# Mutating a nanobody against a galactose-binding like protein from Polyporaceae

Target, a galactose-binding like protein from Polyporaceae: MGAIIVVNSSSSPIHVFVSKYSNSNGSDEWFTIAPGKRDSWSRNGWELVAFKNANDTDRAGKYVPVNTEVVFTDFARIAVN

Starting nanobody, numbered sequentially along the chain: QVQLQESGGGLVQAGDSLRLSCAASGRTFSTYAMGWFRQAPGKEREFVAASLGFTDYADSVKGRFTISRNNAKNTVYLQMNSLKPEDTAVYYCVAGNTDRMSQLRLKSEYNYWGQGTQVTVSS

Here is the predicted structure of the unmutated complex.
């Protein structure tokens, strides 16, 4: 079991969805990460990480392996480390 | 279903070490967040440590306590070093389905609780 880390490096709340193909007991709901905060999801493989703003006017996503850090700065600048 | 049985508690002196064990029954041990809460007399249950794809520790034990798992033995451990009288409590093994680090410290996320093992640290 490993982790996918999501960091909100923007000044606004961001809604995050992490798929659960590699962990059927996990949650694949939209969760909010406050500005400057992070969270981690327990996963075992490749997952989709999706982002949307509060009014759902922008969306973006990345497909990442387990043990990846995804850093959201804005919808055009999402780093996968 | 997960059933949890703690062992390894006892009376020790300040500065000593102690290792708690928790035997878990169930086919899905590796998919559960597993951890430890403790309750001192007259206090609420408080988070100590938890493990899944990541680990977290209460600030009061960080650097002194280590959580680990042995999947072959279906067992989770709490190695407690440099024990202090303030560590005196009943220690509970816990398991739950949470998959996010931000939820590991919340006792409401843990569906399964052992019976507890007493740890007493004398000065």
């Amino acid at each position: 079991m490993g982790a996918i880390i999501v960091v909100n490096s923007s000044s606004s709340p961001i809604h995050v969805f992490v798929s659960k193909y590699s962990n059927s007991n996990g949650s694949d709901e939209w969760f909010t990460i406050a500005p400057g905060k992070r969270d981690s999801w327990s996963r075992n493989g490749w997952e989709l990480v999706a982002f949307k703003n509060a009014n759902d006017t922008d969306r973006a996503g990345k497909y990442v392996p387990v043990n990846t850090e995804v850093v959201f700065t804005d919808f055009a600048r999402i780093a996968v480390n | 279903q997960v059933q949890l049985q703690e062992s390894g508690g006892g009376l020790v002196q300040a500065g000593d070490s102690l290792r708690l064990s928790c035997a878990a029954s169930g086919r899905t041990f590796s998919t559960y967040a597993m951890g430890w809460f403790r309750q001192a007399p007259g206090k609420e249950r408080e988070f100590v440590a938890a493990s899944l794809g990541f680990t977290d520790y209460a600030d009061s034990v960080k650097g002194r306590f280590t959580i680990s798992r042995n999947n072959a033995k279906n067992t989770v451990y709490l190695q407690m070093n440099s024990l202090k009288p303030e560590d005196t409590a009943v220690y509970y093994c816990v398991a739950g389905n949470t998959d996010r680090m931000s939820q590991l410290r919340l006792k409401s996320e843990y569906n399964y609780w052992g019976q507890g093992t007493q740890v007493t640290v004398s000065s």

All structures, and every gain, loss or lack of change described here, were estimated by computation rather than measured.

## T31N

The nanobody's T31, in CDR1, lay against target M1 and hydrogen-bonded to target N25. With asparagine in its place, the predicted effect was neutral, and the starting design remained the current lead. N31 kept the M1 contact but lost the bond to N25, suggesting that this bond contributed little.

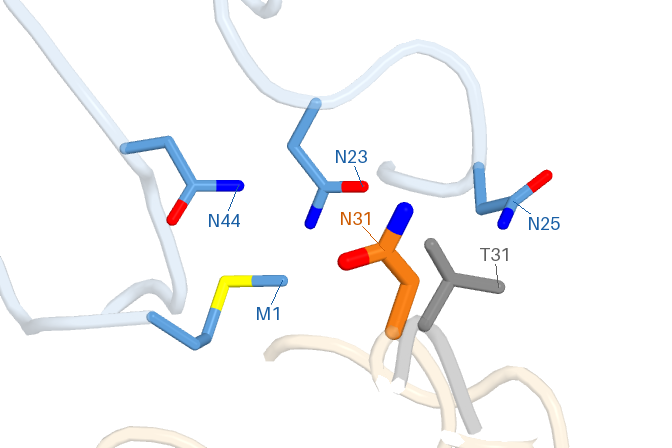
T31N near target M1, N23, N25 and N44, with the old side chain in gray, the new one in orange and target residues in blue. Only one of the repeated predictions is pictured each time, with dashes for its possible hydrogen bonds; a bond that most other predictions lack is treated as absent in the text.

## F54A

In CDR2, F54 rested on the target's strand residues A3, S40, W41 and S42. The alanine design scored far below the current lead and was set aside. It could not be placed reliably on the target, probably because a methyl group cannot cover the surface that the aromatic ring had buried.

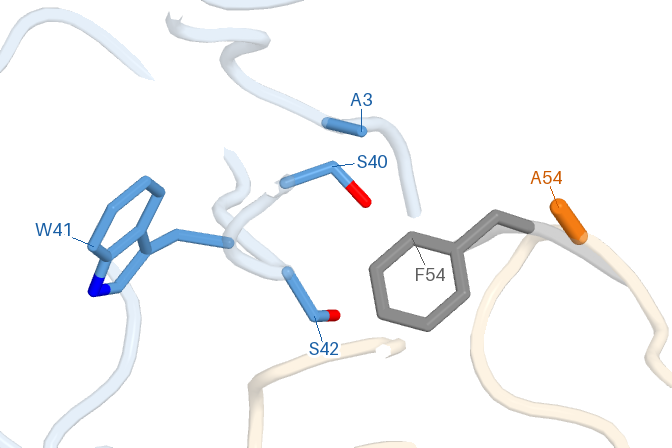
F54A with target A3, S40, W41 and S42.

## D99E

D99, in CDR3, touched target G26, hydrogen-bonded to the backbone of S27 and formed a salt bridge with R43, while its own backbone paired with that of S42. Lengthening it to glutamate made the modelled interface deteriorate sharply, and the mutation was dropped. No dependable binding mode emerged. Since the charge was preserved, the extra length may have been hard to accommodate.

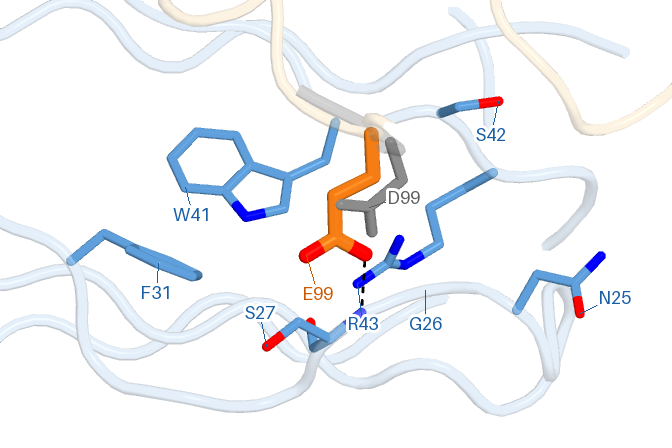
D99E among target N25, G26, S27, F31, W41, S42 and R43.

## S102H

The CDR3 residue S102 hydrogen-bonded to target D39 through both its backbone and its hydroxyl. A histidine here was predicted to bind much worse and was not kept. The model left the complex uncertain; a bulky ring presumably could not reproduce the short reach of serine to the carboxylate.

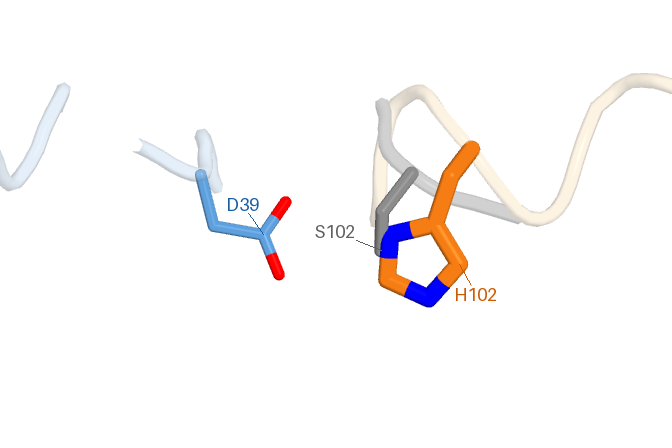
S102H beside target D39.

## R100Y

R100 of CDR3 lay against the target's aromatic F31 and W41 and formed a salt bridge with D39. The tyrosine design underperformed badly in silico, leaving the current lead unchanged. It had no trustworthy placement. Tyrosine removes the positive charge and substitutes a rigid ring for a flexible chain, and either change could have mattered.

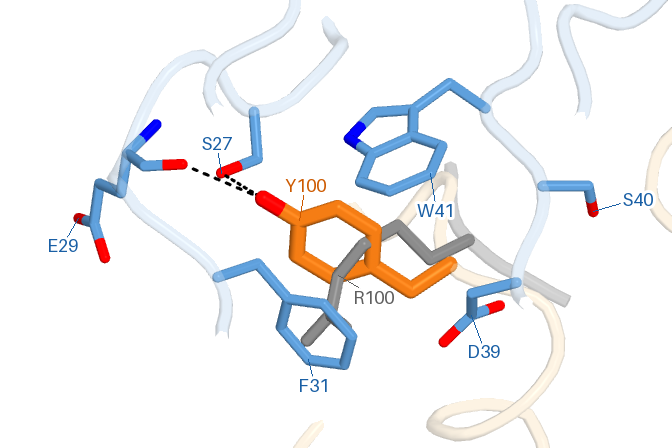
R100Y with target S27, E29, F31, D39, S40 and W41.

## R100I

The same arginine, with its contacts to target F31, W41 and D39, was next replaced by isoleucine. The predicted effect was negative, though milder than with tyrosine, and arginine stayed. I100 still met both aromatic residues but made no salt bridge. Aliphatic packing therefore seemed enough to preserve the binding mode, with the charge adding to its predicted strength.

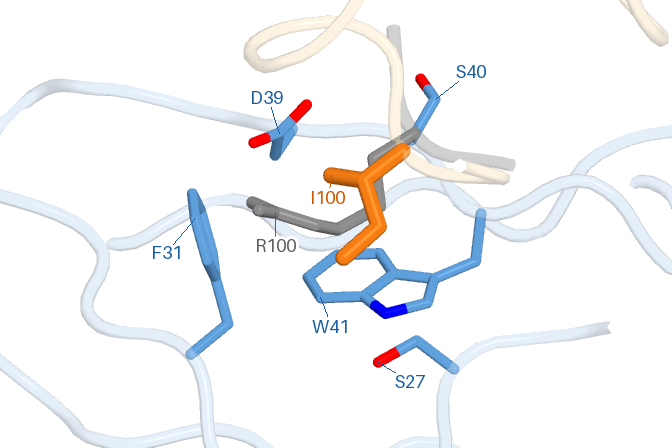
R100I with target S27, F31, D39, S40 and W41.

## D99T

Threonine was substituted for nanobody D99, the partner of target G26, S27, S42 and R43. This design scored well below the current lead and was discarded. Its position on the target was unresolved. Threonine lacks the charge and branches close to the backbone, so, taken with the glutamate result, the site appeared sensitive to side-chain shape.

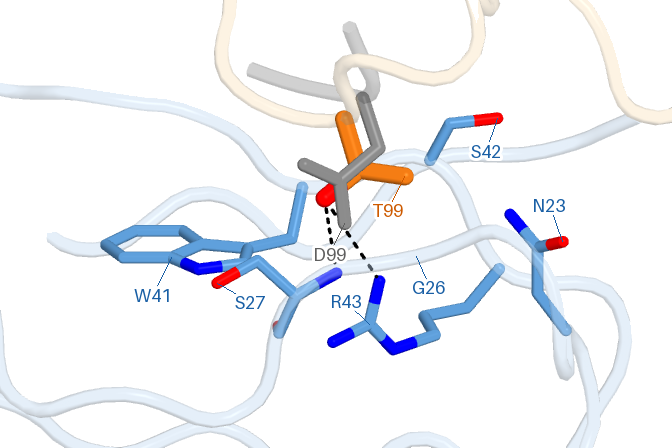
D99T among target N23, G26, S27, W41, S42 and R43.

## M101H

In CDR3, M101 hydrogen-bonded through its backbone to target D39 and to the backbone of S40, and it also lay against S40. With histidine, the modelled interface deteriorated severely, so methionine was retained. No convincing complex was obtained. The stiffer, more polar side chain may have disturbed the backbone pairing along the target strand.

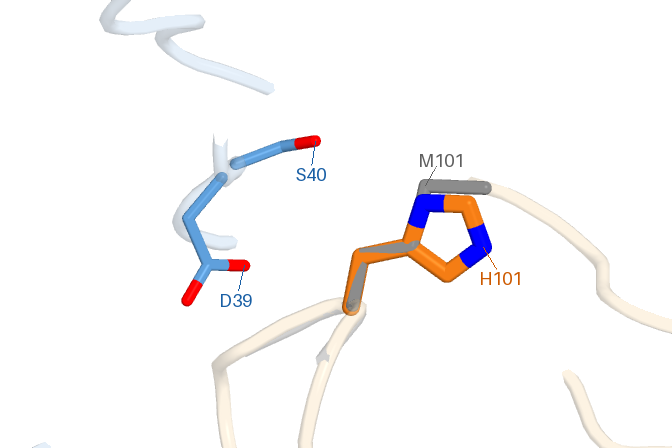
M101H beside target D39 and S40.

## D99G

Glycine removed the side chain of nanobody D99, which had engaged the target loop at G26 and S27 and the charge of R43. The modelled interface improved, and this design became the current lead.

G99 only grazed target S40 and S42, and the nanobody shifted. Its S30 gained a backbone pairing with target G2, while its T31 gave up target N25 for contact with N44 and a backbone hydrogen bond to S42. Its F54 left target A3 and W41. The salt bridge to R43 was thus dispensable in the model. Glycine's small size and flexibility probably allowed a fit unavailable to aspartate, glutamate or threonine.

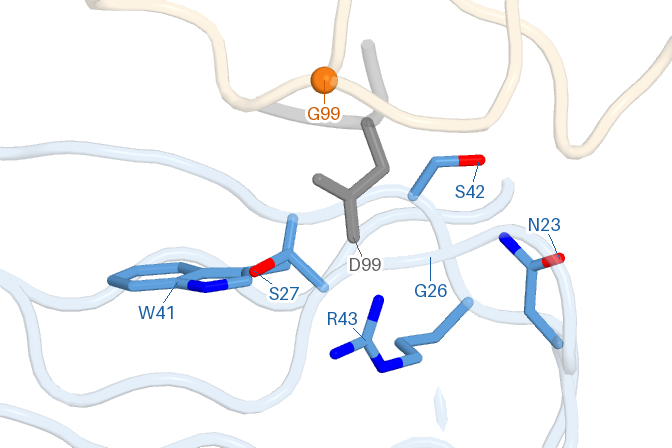
D99G among target N23, G26, S27, W41, S42 and R43.

## T31D

In the shifted complex, nanobody T31 touched target G2 and N44 and bonded through its backbone to S42. Aspartate had a strongly negative predicted effect and was rejected. The arrangement of the partners became uncertain, perhaps because a charge was costly to bury here. The similarly sized asparagine had been tolerated, although only tested before the shift.

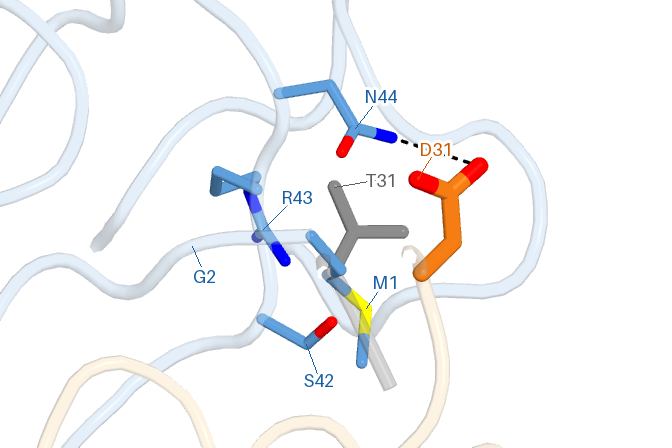
T31D near target M1, G2, S42, R43 and N44.

## F54V

The nanobody's F54 now lay across target I5, R38, D39 and S40. Changed to valine, it gave a design that fell far below the current lead in silico and went no further. No reliable complex was found. As with alanine, a smaller hydrophobic group seemed unable to replace the broad face of the ring.

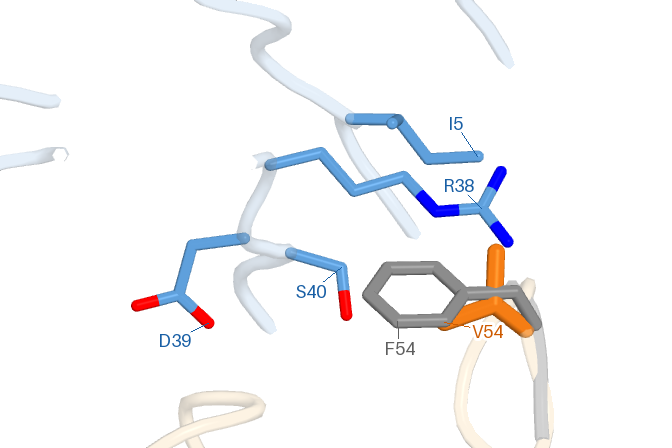
F54V laid onto the earlier design's pose, with target I5, R38, D39 and S40.

## L52A

L52, in CDR2, contacted target A3, S40, W41 and S42 and made a backbone hydrogen bond to S40. The alanine design was predicted to bind far worse, and leucine was kept. The model could not settle on a placement. Alanine can form the same backbone bond, so lost side-chain packing was the likelier cause.

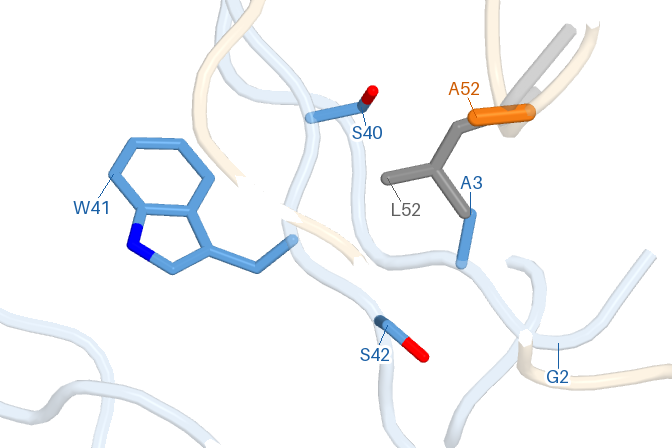
L52A laid onto the earlier design's pose, with target G2, A3, S40, W41 and S42.

## S30E

The CDR1 residue S30 met the target through a backbone hydrogen bond with the backbone of G2. Glutamate scored about level with the current lead and was not adopted. E30 made the same bond, as might be expected of an interaction that does not involve the side chain.

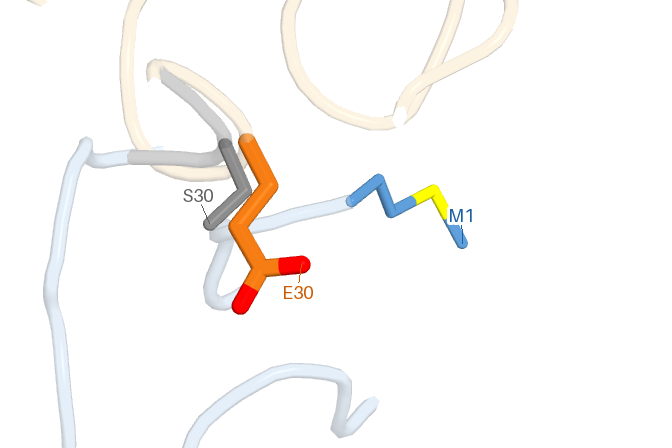
S30E near target M1.

## L52E

Glutamate was introduced at nanobody L52, which covered target A3 and S40 to S42. The modelled interface deteriorated greatly, and the current lead stood. No credible binding mode remained. Together with alanine, this suggested a need for nonpolar bulk, since a carboxylate would have to shed water here without an obvious charged partner.

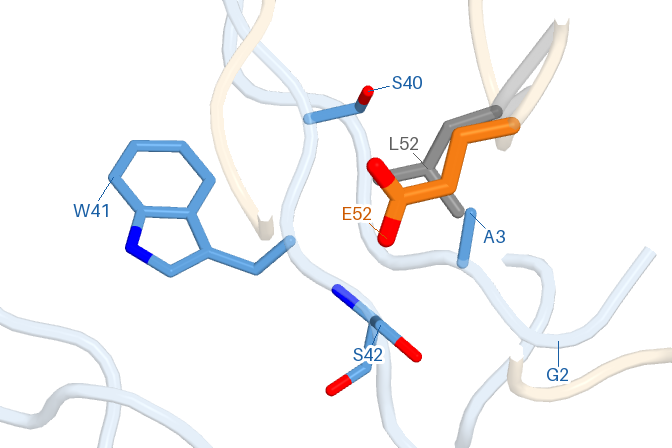
L52E laid onto the earlier design's pose, with target G2, A3, S40, W41 and S42.

## R100Y in the D99G background

Tyrosine was tried again at nanobody R100, which in the current lead touched target F31, D39 and W41 and retained its salt bridge to D39. The predicted effect was strongly negative, and the mutation was not carried forward. The complex was again indeterminate, so the neighbouring glycine had apparently not eased the need for a flexible, positive side chain.

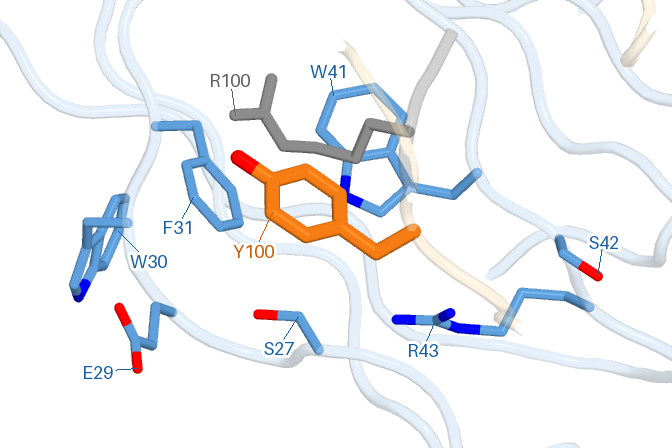
R100Y laid onto the earlier design's pose, with target S27, E29, W30, F31, W41, S42 and R43.

## S30V

Valine replaced nanobody S30, whose backbone paired with target G2. The design was predicted to bind about as well as the current lead, which kept its serine. V30 preserved the backbone bond and added a contact with target M1. The indifference to both glutamate and valine suggested that this side chain mattered little.

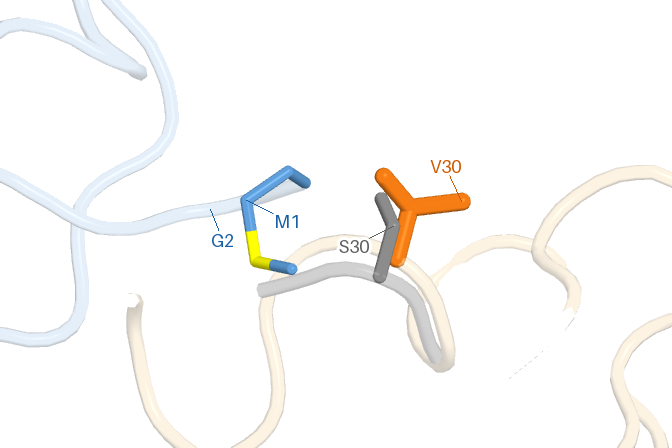
S30V beside target M1 and G2.

## S102R

Nanobody S102, still bonded to target D39 by backbone and side chain, was mutated to arginine. This design underperformed heavily in silico and was abandoned. It yielded no dependable structure of the complex, although arginine could in principle pair with aspartate. As with histidine, the compact geometry of serine seemed hard to replace with something larger.

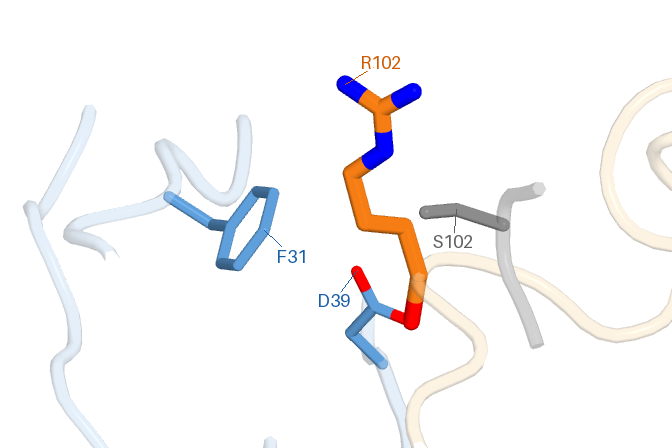
S102R near target F31 and D39.

## Q103E

Q103, in CDR3, had no persistent contact with the target. The glutamate design scored above the current lead and took its place, carrying D99G with it. E103 made only a glancing contact with target F31, which did not explain the gain. An indirect effect on the shape or electrostatics of CDR3 was possible.

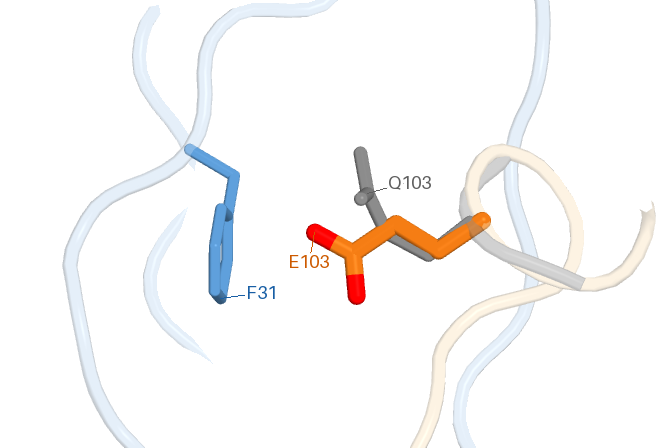
Q103E near target F31.

## Y32S

In CDR1, Y32 only brushed target S42. With serine, the design was predicted to bind better, and it became the current lead.

S32 sat against target G2 and S42, hydrogen-bonding to the backbone of the former and to the latter. Meanwhile, nanobody S30 lost its bond to target G2, and nanobody T31 lost its hold on S42 and N44. The small hydroxyl side chain probably fitted where the tyrosine ring could not, taking over the anchoring of CDR1 from its neighbours.

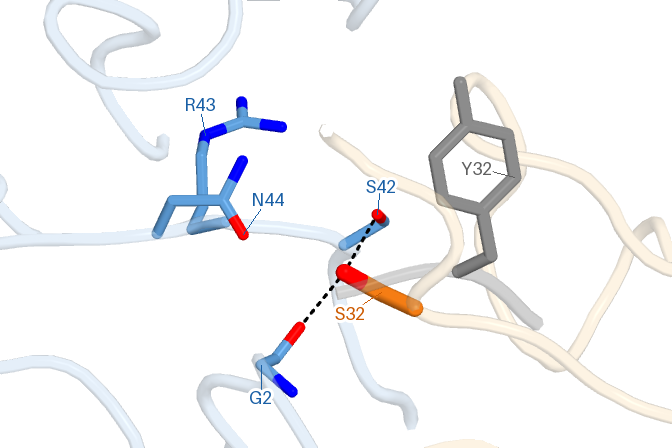
Y32S with target G2, S42, R43 and N44.

## The resulting design and what the target favours

The best design combined Y32S, D99G and Q103E. It scored far above the starting nanobody, and its interface was modelled with confidence.

Final sequence: QVQLQESGGGLVQAGDSLRLSCAASGRTFSTSAMGWFRQAPGKEREFVAASLGFTDYADSVKGRFTISRNNAKNTVYLQMNSLKPEDTAVYYCVAGNTGRMSELRLKSEYNYWGQGTQVTVSS

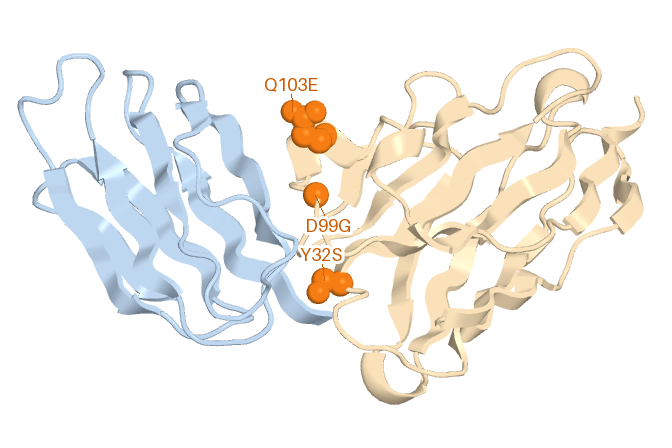
The whole final complex, with the target in pale blue, the nanobody in pale orange and the side chains that differ from the start as orange spheres.

The predictions favoured a binder built around the target strand from D39 to S42. In the final model, CDR3 ran along it, with G99 and M101 pairing with the backbones of target S42 and S40. R100 lay against target F31 and W41 and formed a salt bridge with D39, which S102 also held by hydrogen bonds. This stretch favoured glycine at 99, a long positive side chain at 100, methionine over histidine at 101 and a small hydroxyl at 102. Glutamate was preferred to glutamine at 103, for reasons the contacts left open.

CDR2 supplied the hydrophobic cover, with leucine at 52 over target A3 and S40 to S42, and an aromatic ring at 54 over I5 and R38 to S40. In CDR1, a small hydrogen-bonding residue at 32 suited target G2 and S42, whereas position 30 tolerated both substitutions tried. Nanobody N97 bonded through its backbone to target N23 and S42, T98 touched N25, and the framework residues R69 and N71 touched M1, but none of these was mutated.

The predictions argued against shrinking the binder's side chains at 52 or 54, placing an acid at 52 or 31, removing the charge at 100, enlarging 102, or using glutamate or threonine at 99. They also suggested that a plausible contact need not be worth keeping, since the design improved in silico when it gave up the salt bridge to target R43.